Biochemist: A phenylalanine sits among many arginines at this site on a DUF5615 domain-containing protein from Clostridia.

The target sequence is MNFVADESVDRDIVIAIRSSGHMVTYVAEMEPGITDEVVLNLANKLQAVLITSDKDFGEIVFRQGRVAAGVVLVRLMALSQETKARLVAGELNKHLDELRGAFSVITRNRLRIRKMR

The starting minibinder is GLEELKKEFDELLGFFTEEEQKPVEPYLKELKELIKIYAANPEEFEKSEELRTRLAQVIASMIFQADMIAEDTGKPSPEIDAIIQRIMERYLQ

Co-folded model of the target and the binder:
């Protein structure tokens, strides 16, 4: 599956998702100064699910329906980077078919998937 | 109608205290305005892409905030999830 991860997403999470056999375009590996608008356009061009840890960005994208393939908001606190990476990759792989066209939230307690149809 | 939508949001927000509801306040004000506009001329509202978009965006923001509030205050529940899902299915297709 194709993902776009913005700069708010930890590198270890991106590595774990890639290790699961997914394509991840990671904004932190691109040129500096990439705007939110460029990130959204890239996600739609690639038909990719957007991953972000930025709650405000996630809200704007959800409210405006800006990413057709879906959004995953990561809200993990008080966990090691290794634990966050395993949890996110595990939840994404377990629910892969449900992510497209959905707004999903990952917390330490659960994955929530909100389908729009 | 929008009366049913308001009832669903009143039920949803009733799970939270007044202080916990603060992030929803600006969207609730916009929703009340849109309900007033709808009541004045429902046919024109339904023909307006702008007004339908504003309504959908307000609904989405209110759902987003309620979902975050439930998680952040330790109150997620099947009742909250069911109300959110009903609103999304009926109004956000």
């Amino acid at each position: 599956m194709n993902f776009v991860a913005d700069e708010s997403v930890d590198r270890d999470i991106v590595i774990a998702i890639r290790s699961s056999g997914h394509m991840v375009t990671y904004v932190a590996e691109m040129e500096p100064g990439i705007t939110d608008e460029v990130v959204l356009n890239l996600a739609n061009k690639l038909q990719a699910v957007l991953i972000t840890s930025d709650k405000d960005f996630g809200e704007i994208v959800f409210r405006q329906g800006r990413v057709a393939a879906g959004v995953v908001l990561v809200r993990l606190m008080a966990l090691s980077q290794e634990t966050k990476a395993r949890l996110v990759a595990g939840e994404l792989n377990k629910h892969l078919d449900e992510l497209r066209g959905a707004f999903s939230v990952i917390t330490r307690n659960r994955l929530r998937i909100r389908k729009m149809r | 109608g929008l009366e049913e939508l308001k009832k669903e949001f009143d039920e949803l927000l009733g799970f939270f205290t007044e202080e916990e509801q603060k992030p929803v306040e600006p969207y609730l004000k916009e929703l009340k305005e849109l309900i007033k506009i709808y009541a004045a001329n429902p046919e024109e509202f339904e023909k307006s892409e702008e007004l339908r978009t504003r309504l959908a965006q307000v609904i989405a923001s209110m759902i987003f905030q309620a979902d975050m509030i439930a998680e952040d205050t330790g109150k997620p529940s099947p009742e909250i999830d069911a109300i959110i899902q009903r609103i999304m299915e009926r109004y956000l297709q």

Structural biologist: Every structure and binding effect we discuss is computed, not measured. Edited residues are the binder's, and the partners they touch are the target's. The binder's fourth and fifth helices cover that phenylalanine, F62, and nearby strands. The start is the running best until a variant replaces it.

Biochemist: What does the first trial, Q57->Y/D81->W/M88->Q, do?

Structural biologist: Q57 rests on R63, D81 pairs with R110 and R114, and M88 lies against F62 and R114. The modelled interface deteriorates sharply. Y57 keeps R63, W81 leans on R112, and Q88 hydrogen-bonds to the K115 backbone, probably poor compensation for lost salt bridges and nonpolar packing.

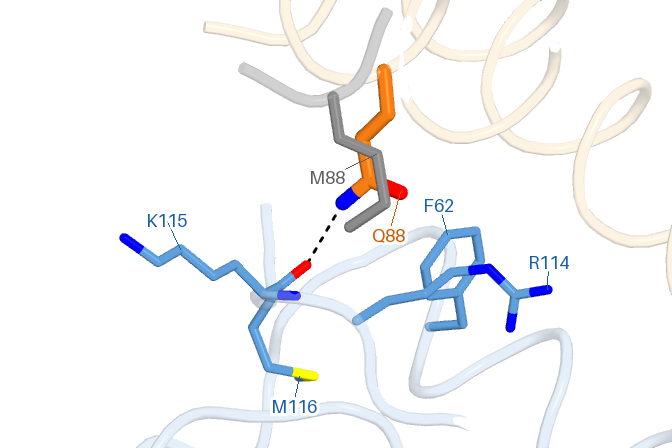
M88->Q near F62, R114 and K115, with old side chains gray, new ones orange and target residues blue. These views use one predicted model apiece and draw its polar contacts as dashes; the description keeps to bonds found in a majority of the models.

Biochemist: And E25->K/A60->G/E71->I/M88->P?

Structural biologist: E25 has no stable partner, A60 meets F62 and R63, E71 bonds to T107 and R112, and M88 covers F62. The variant is far inferior by the score. I71 touches V105 and T107 but cannot form a salt bridge, G60 only grazes F62, and P88 loses contact, perhaps distorting its helix.

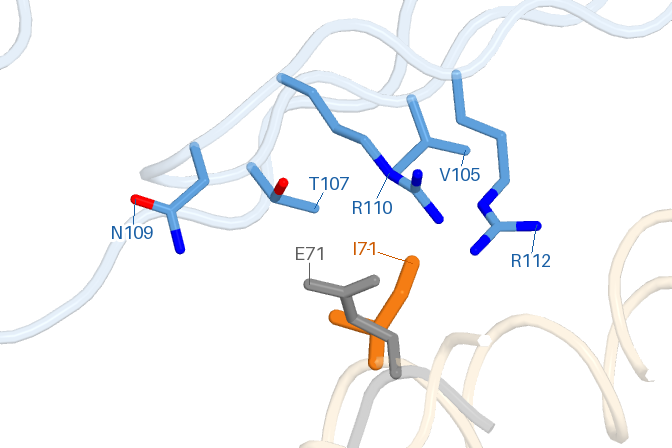
E71->I near V105, T107 and R112.

Biochemist: What about Y27->Q/A60->Y/M68->Q/I84->R?

Structural biologist: Y27, in the second helix, hydrogen-bonds to E59. A60 meets F62, M68 nestles among K55, L73, R75 and V105, and I84 touches R114. This underperforms badly in silico, with no reliable placement. Polar Q68 may suit that greasy patch poorly.

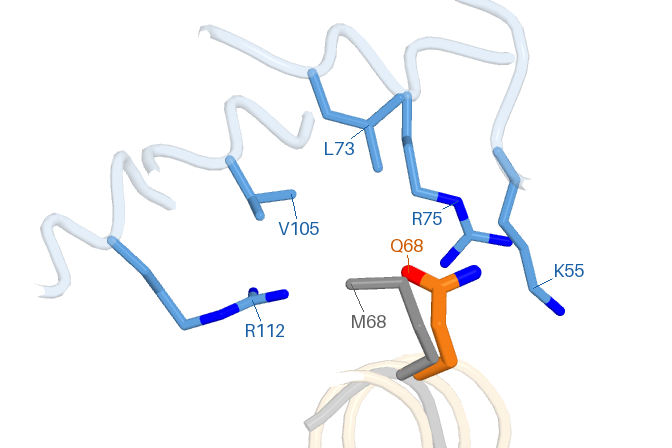
M68->Q overlaid on the earlier pose, near L73 and V105.

Biochemist: Next is Q57->H/A60->K/E71->R/I84->Y.

Structural biologist: Q57 and A60 touch R63, E71 pairs with R112, and I84 meets R114. The set is predicted to weaken binding greatly. Its position is uncertain, but added positive charge plausibly repels the target's arginines.

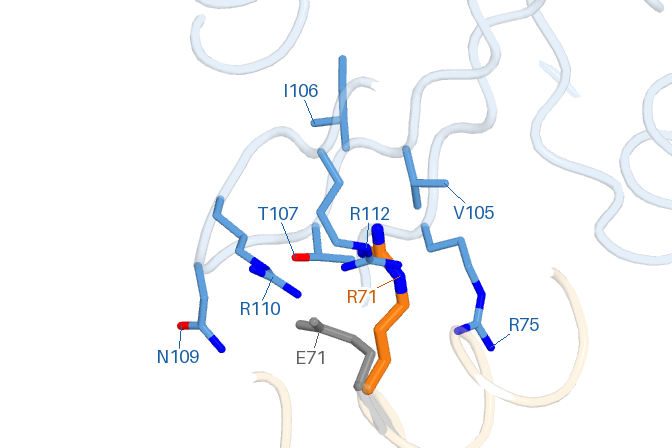
E71->R overlaid on the earlier pose, near R110 and R112.

Biochemist: How does Y27->N/A60->M/M88->Q fare?

Structural biologist: Y27 bonds to E59, while A60 and M88 flank F62. By the score it is much inferior. M60 keeps alanine's partners and Q88 reaches R114 and K115, but leaves F62. Both N27 and the binder's Q65 lack bonds to E59, which may add to the cost.

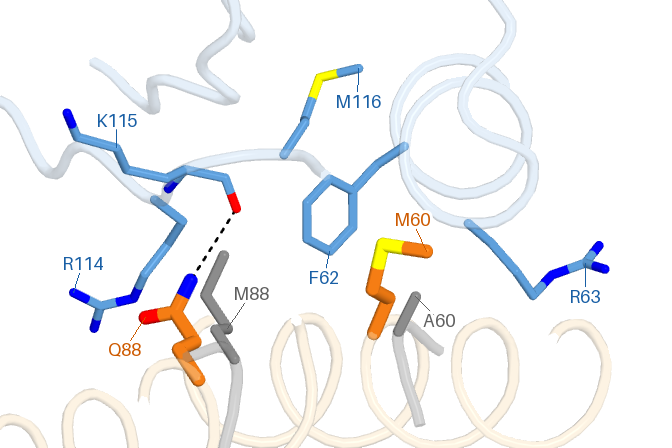
M88->Q/A60->M near F62, R63 and R114.

Biochemist: Suppose we take Y27->F/Q57->F/M68->G.

Structural biologist: The originals contact E59, R63 and the L73 patch, respectively. The modelled interface deteriorates severely, and no dependable pose emerges. F27 lacks the bonding hydroxyl, and glycine could leave a cavity and loosen the helix.

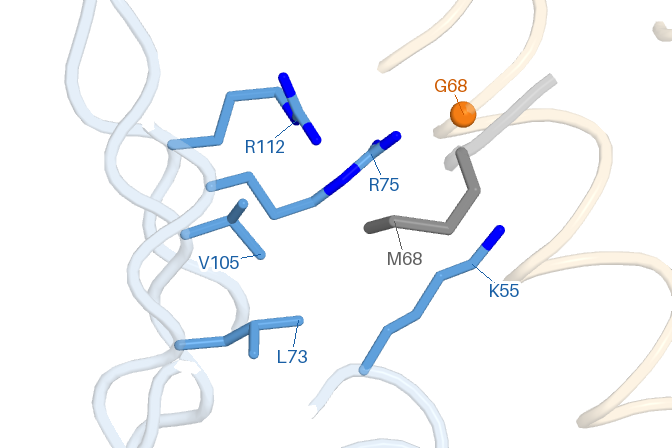
M68->G near L73, R75 and V105.

Biochemist: And A60->G/D67->T/M68->Q?

Structural biologist: A60 meets F62, D67 pairs with R112 and R114, and M68 covers L73. In silico it underperforms heavily, without a trustworthy pose. Losing an acid and a nonpolar contact together is a likely cause.

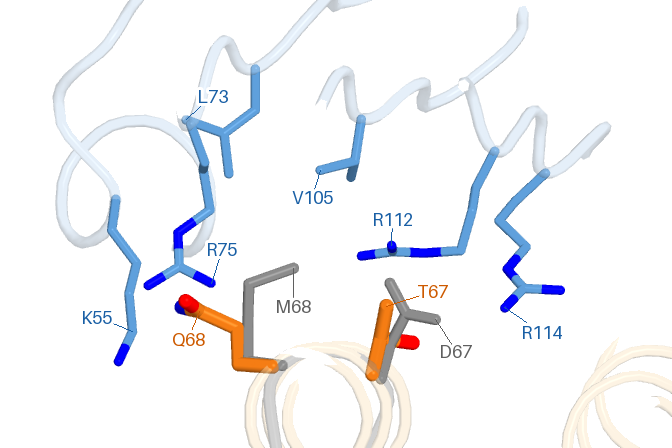
M68->Q/D67->T overlaid on the earlier pose, near L73, R112 and R114.

Biochemist: What happens with Y27->K/F64->K/D81->M?

Structural biologist: Y27 holds E59, and D81 holds R110 and R114. F64 sits centrally among K55, G58, E59, F62, L73 and F103. Predicted binding weakens drastically. The pose is unresolved, though burying lysine in that largely nonpolar pocket should be costly.

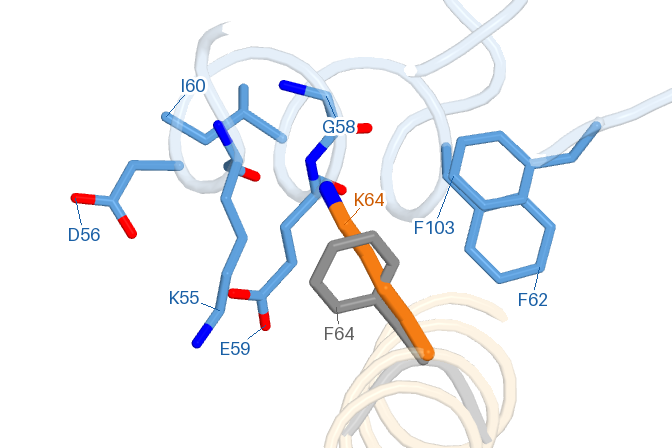
F64->K overlaid on the earlier pose, near E59, F62 and F103.

Biochemist: Then comes Q57->L/D81->R/Q85->V/Q93->L.

Structural biologist: Q57 touches R63 and D81 its two arginines, while Q85 brushes K115 and Q93 the target's tail. This is markedly inferior by the score and cannot be placed reliably. I suspect R81 repels the arginines that aspartate attracted.

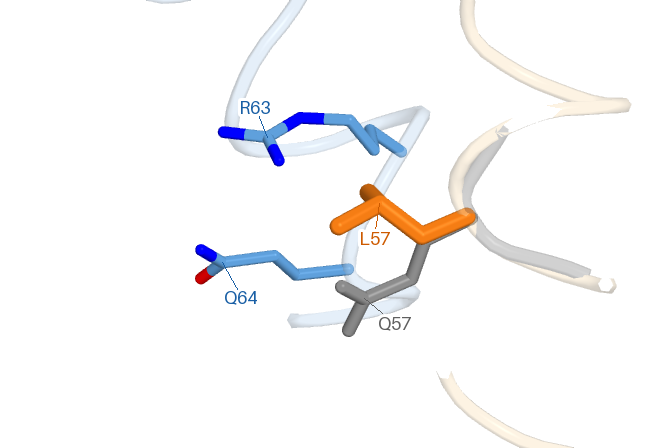
Q57->L overlaid on the earlier pose, near R63 and Q64.

Biochemist: What of S61->F/D72->G/D81->N/I84->R?

Structural biologist: S61 hydrogen-bonds to R63, D72 pairs with R75, and D81 and I84 both meet R114. It underperforms by a wide margin in silico, with no settled pose. Removing two acids and adding arginine probably spoils the charge match.

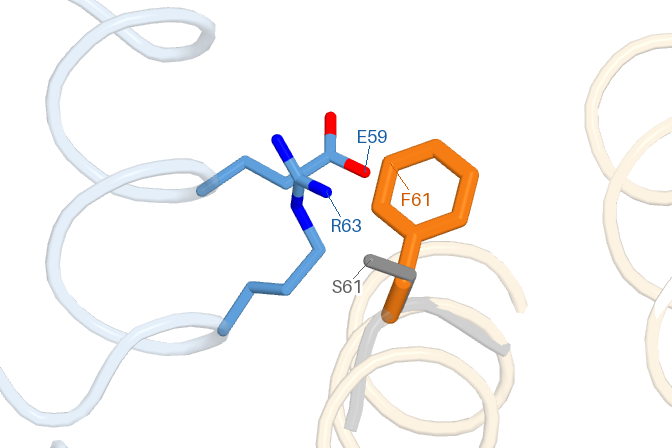
S61->F overlaid on the earlier pose, near E59 and R63.

Biochemist: How about Y27->K/A60->W/F64->D?

Structural biologist: Y27 bonds to E59, A60 borders F62, and F64 fills the pocket. The modelled interface deteriorates. K27 loses contact and the binder shifts: W60 takes over much of the pocket, including F62 and F103, while D64 pairs with R75. That substitute ring may limit the damage.

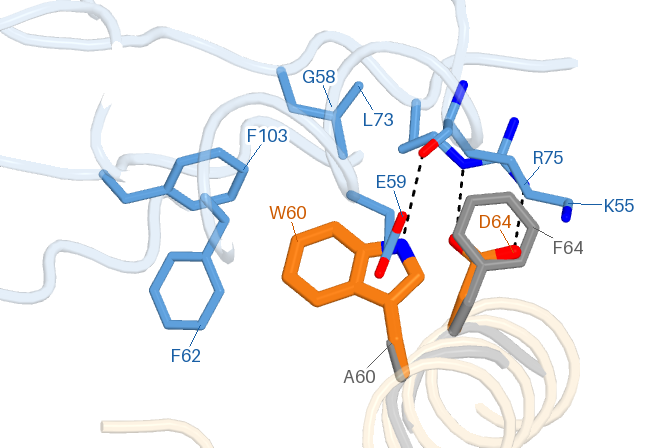
F64->D/A60->W near F62, R75 and F103, with the old binder overlaid on the new pose.

Biochemist: And A60->W/E71->T/D72->Y?

Structural biologist: A60 touches F62 and R63, and the acids pair with R112 and R75. These edits are predicted to weaken binding greatly. W60 adds M116, T71 rests on T107, R110 and R112, and Y72 skims T107. Packing apparently cannot replace the salt bridges.

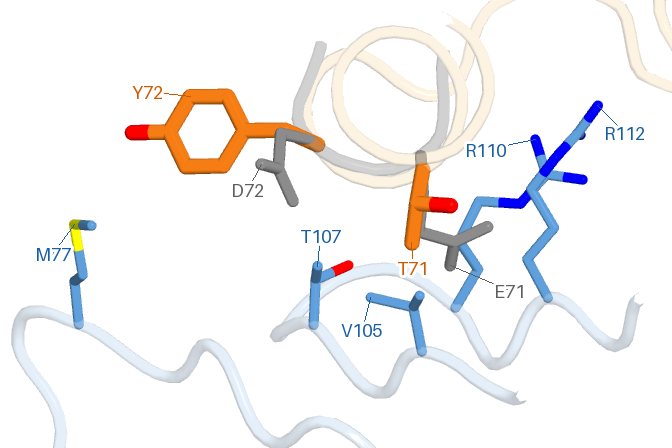
E71->T/D72->Y near T107, R110 and R112, with the old binder overlaid on the new pose.

Biochemist: Where does L51->K/A60->G/P76->S land?

Structural biologist: L51 has no lasting partner, A60 meets F62 and R63, and P76, in a loop, grazes R110. It outperforms the start in silico and becomes the running best. S76 hydrogen-bonds to R110, a possible reason, while K51 stays clear and G60 makes only light contact. Glycine also appeared in two losing sets, so I cannot credit it.

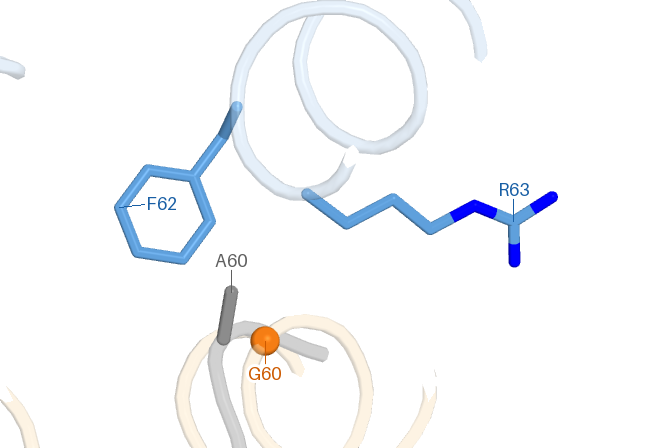
A60->G near F62 and R63.

Biochemist: On that background, what does E25->K/S48->N/A56->R/Q57->E do?

Structural biologist: Only Q57 touches the target, now lightly, at R63 and Q64. The modelled interface improves, and all four edits join the running best. E57 lies against both and hydrogen-bonds to Q64, R56 brushes R63, and the others stay clear. An acid may suit this positive neighborhood.

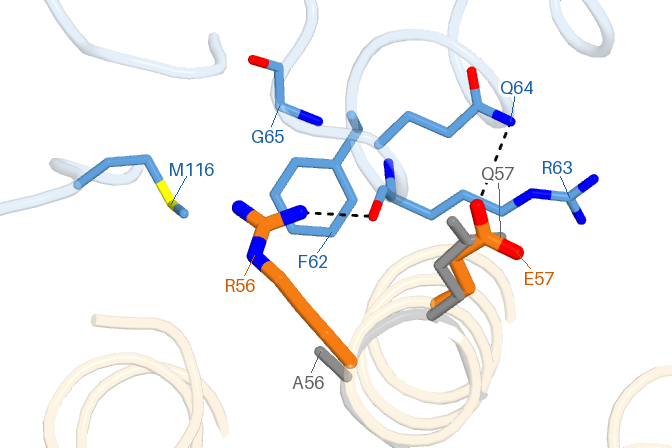
Q57->E/A56->R near R63 and Q64.

Biochemist: Now S61->Y/E71->K/D72->S/M88->Q?

Structural biologist: S61 bonds to E59 and R63, E71 to T107, R110 and R112, and D72 to R75. M88 meets F62, R114 and M116. The result is far inferior by the score, with no credible pose. Charge mismatch and crowding by tyrosine are both plausible.

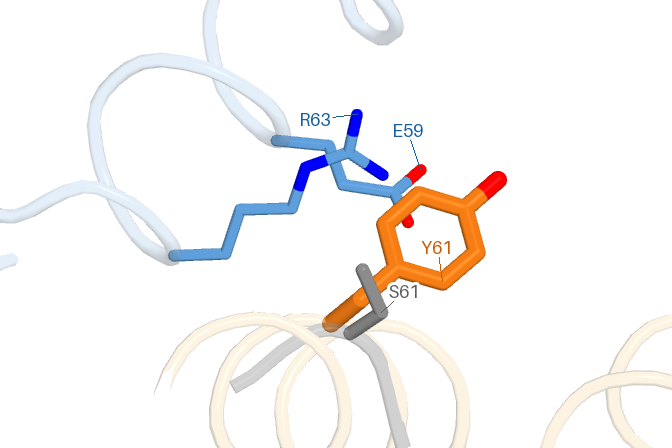
S61->Y overlaid on the earlier pose, near E59 and R63.

Biochemist: What follows from Y27->H/E57->I/M68->F/E89->A?

Structural biologist: Y27 bonds to E59 and E57 to Q64, M68 covers the L73 patch, and E89 grazes R117. Modelled binding weakens substantially. H27 hardly reaches E59, I57 keeps only R63, and A89 has no partner. F68 retains methionine's contacts, but the binder's E71 loses its T107 bond and D72 its salt bridge, perhaps displaced by the ring.

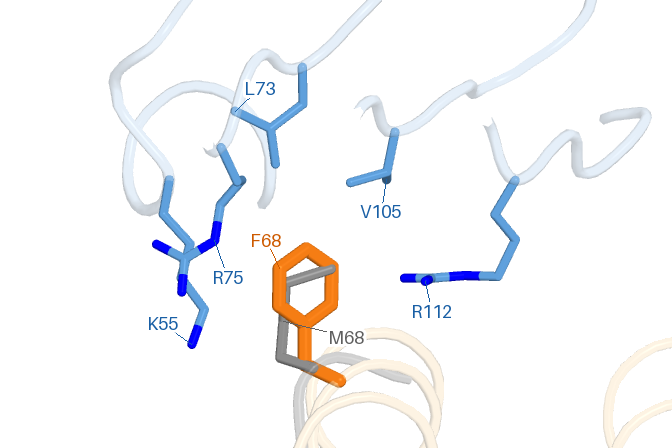
M68->F near L73, R75 and V105.

Biochemist: And I63->M/D81->E/I84->Q/M88->V?

Structural biologist: I63 and M88 touch F62, and D81, I84 and M88 meet R114. This underperforms the running best in silico. M63 and E81 keep their partners and Q84 hydrogen-bonds to R114, but V88 retains only M116. Valine may be too short.

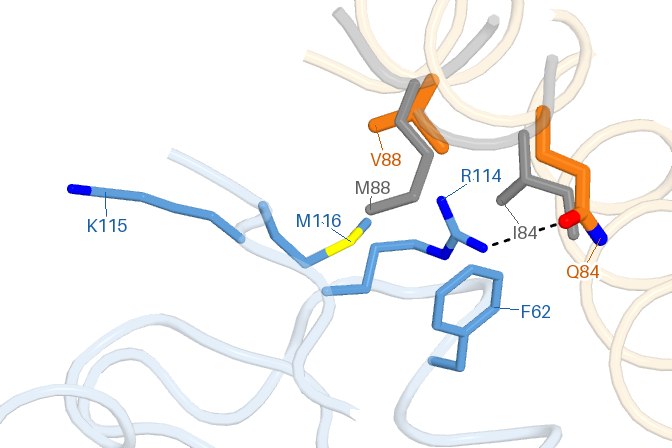
M88->V/I84->Q near F62, R114 and M116.

Biochemist: What about L28->K/K32->E/Q65->N/Q85->E?

Structural biologist: L28 and K32 have no steady partners, Q65 bonds to E59, and Q85 skims R114 and K115. The set is predicted to strengthen binding and becomes the running best. K28 and E32 stay clear, N65 keeps E59, and E85 pairs with R114, while the binder's D81 regains R110. Those salt bridges may explain it.

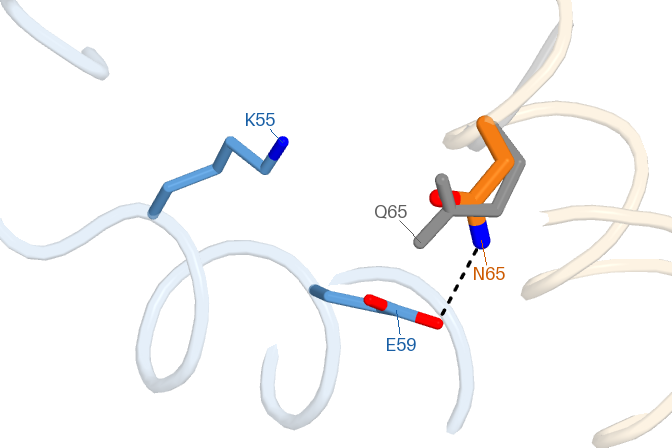
Q65->N near K55 and E59.

Biochemist: How does E57->Q/I63->V/N65->Q compare?

Structural biologist: E57 meets R63 and Q64, I63 touches F62, and N65 bonds to E59. It is inferior by the score. V63 and Q65 keep their partners, but Q57 loses Q64. That fits a preference for glutamate without isolating it.

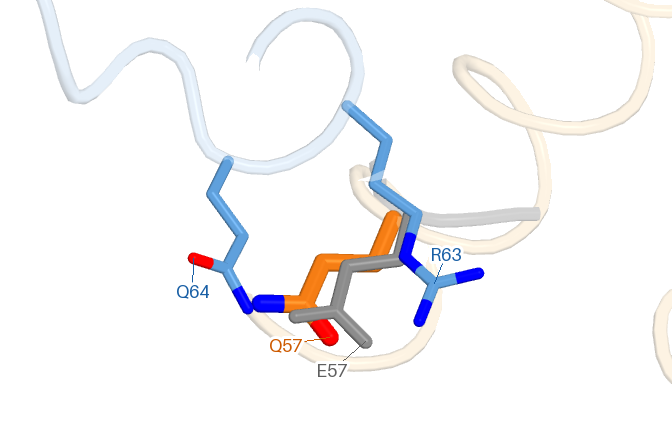
E57->Q near R63 and Q64.

Biochemist: Which design is best overall?

Structural biologist: The one made with L28->K/K32->E/Q65->N/Q85->E, which carries both earlier accepted sets. It is far superior to the start by the score, with a confidently predicted interface.

Its sequence is GLEELKKEFDELLGFFTEEEQKPVKPYKKELEELIKIYAANPEEFEKNEEKRTRLREVIGSMIFNADMIAEDTGKSSPEIDAIIERIMERYLQ

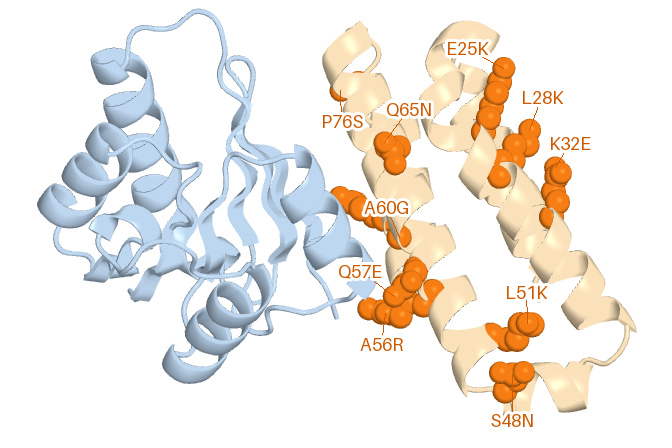
The final complex, with the target pale blue, the binder pale orange and side chains that differ from the start as orange spheres.

Biochemist: So what does this target want?

Structural biologist: Edits always came in groups, so individual preferences are inferences. The predictions favor a nonpolar center on the binder: aromatic F64 in the pocket, flexible M68 over L73 and V105, and I63, M88 and L92 around F62, with I84 against R114. Around it they favor acids at binder positions 57, 67, 71, 72, 81 and 85, facing the target's arginines. The binder's Y27, S61 and N65 supply hydrogen bonds to E59, and S76 one to R110. They disfavor removing those acids, putting positive charge in their place, making the center polar, shortening M88, or adding bulk at binder positions 60 and 61.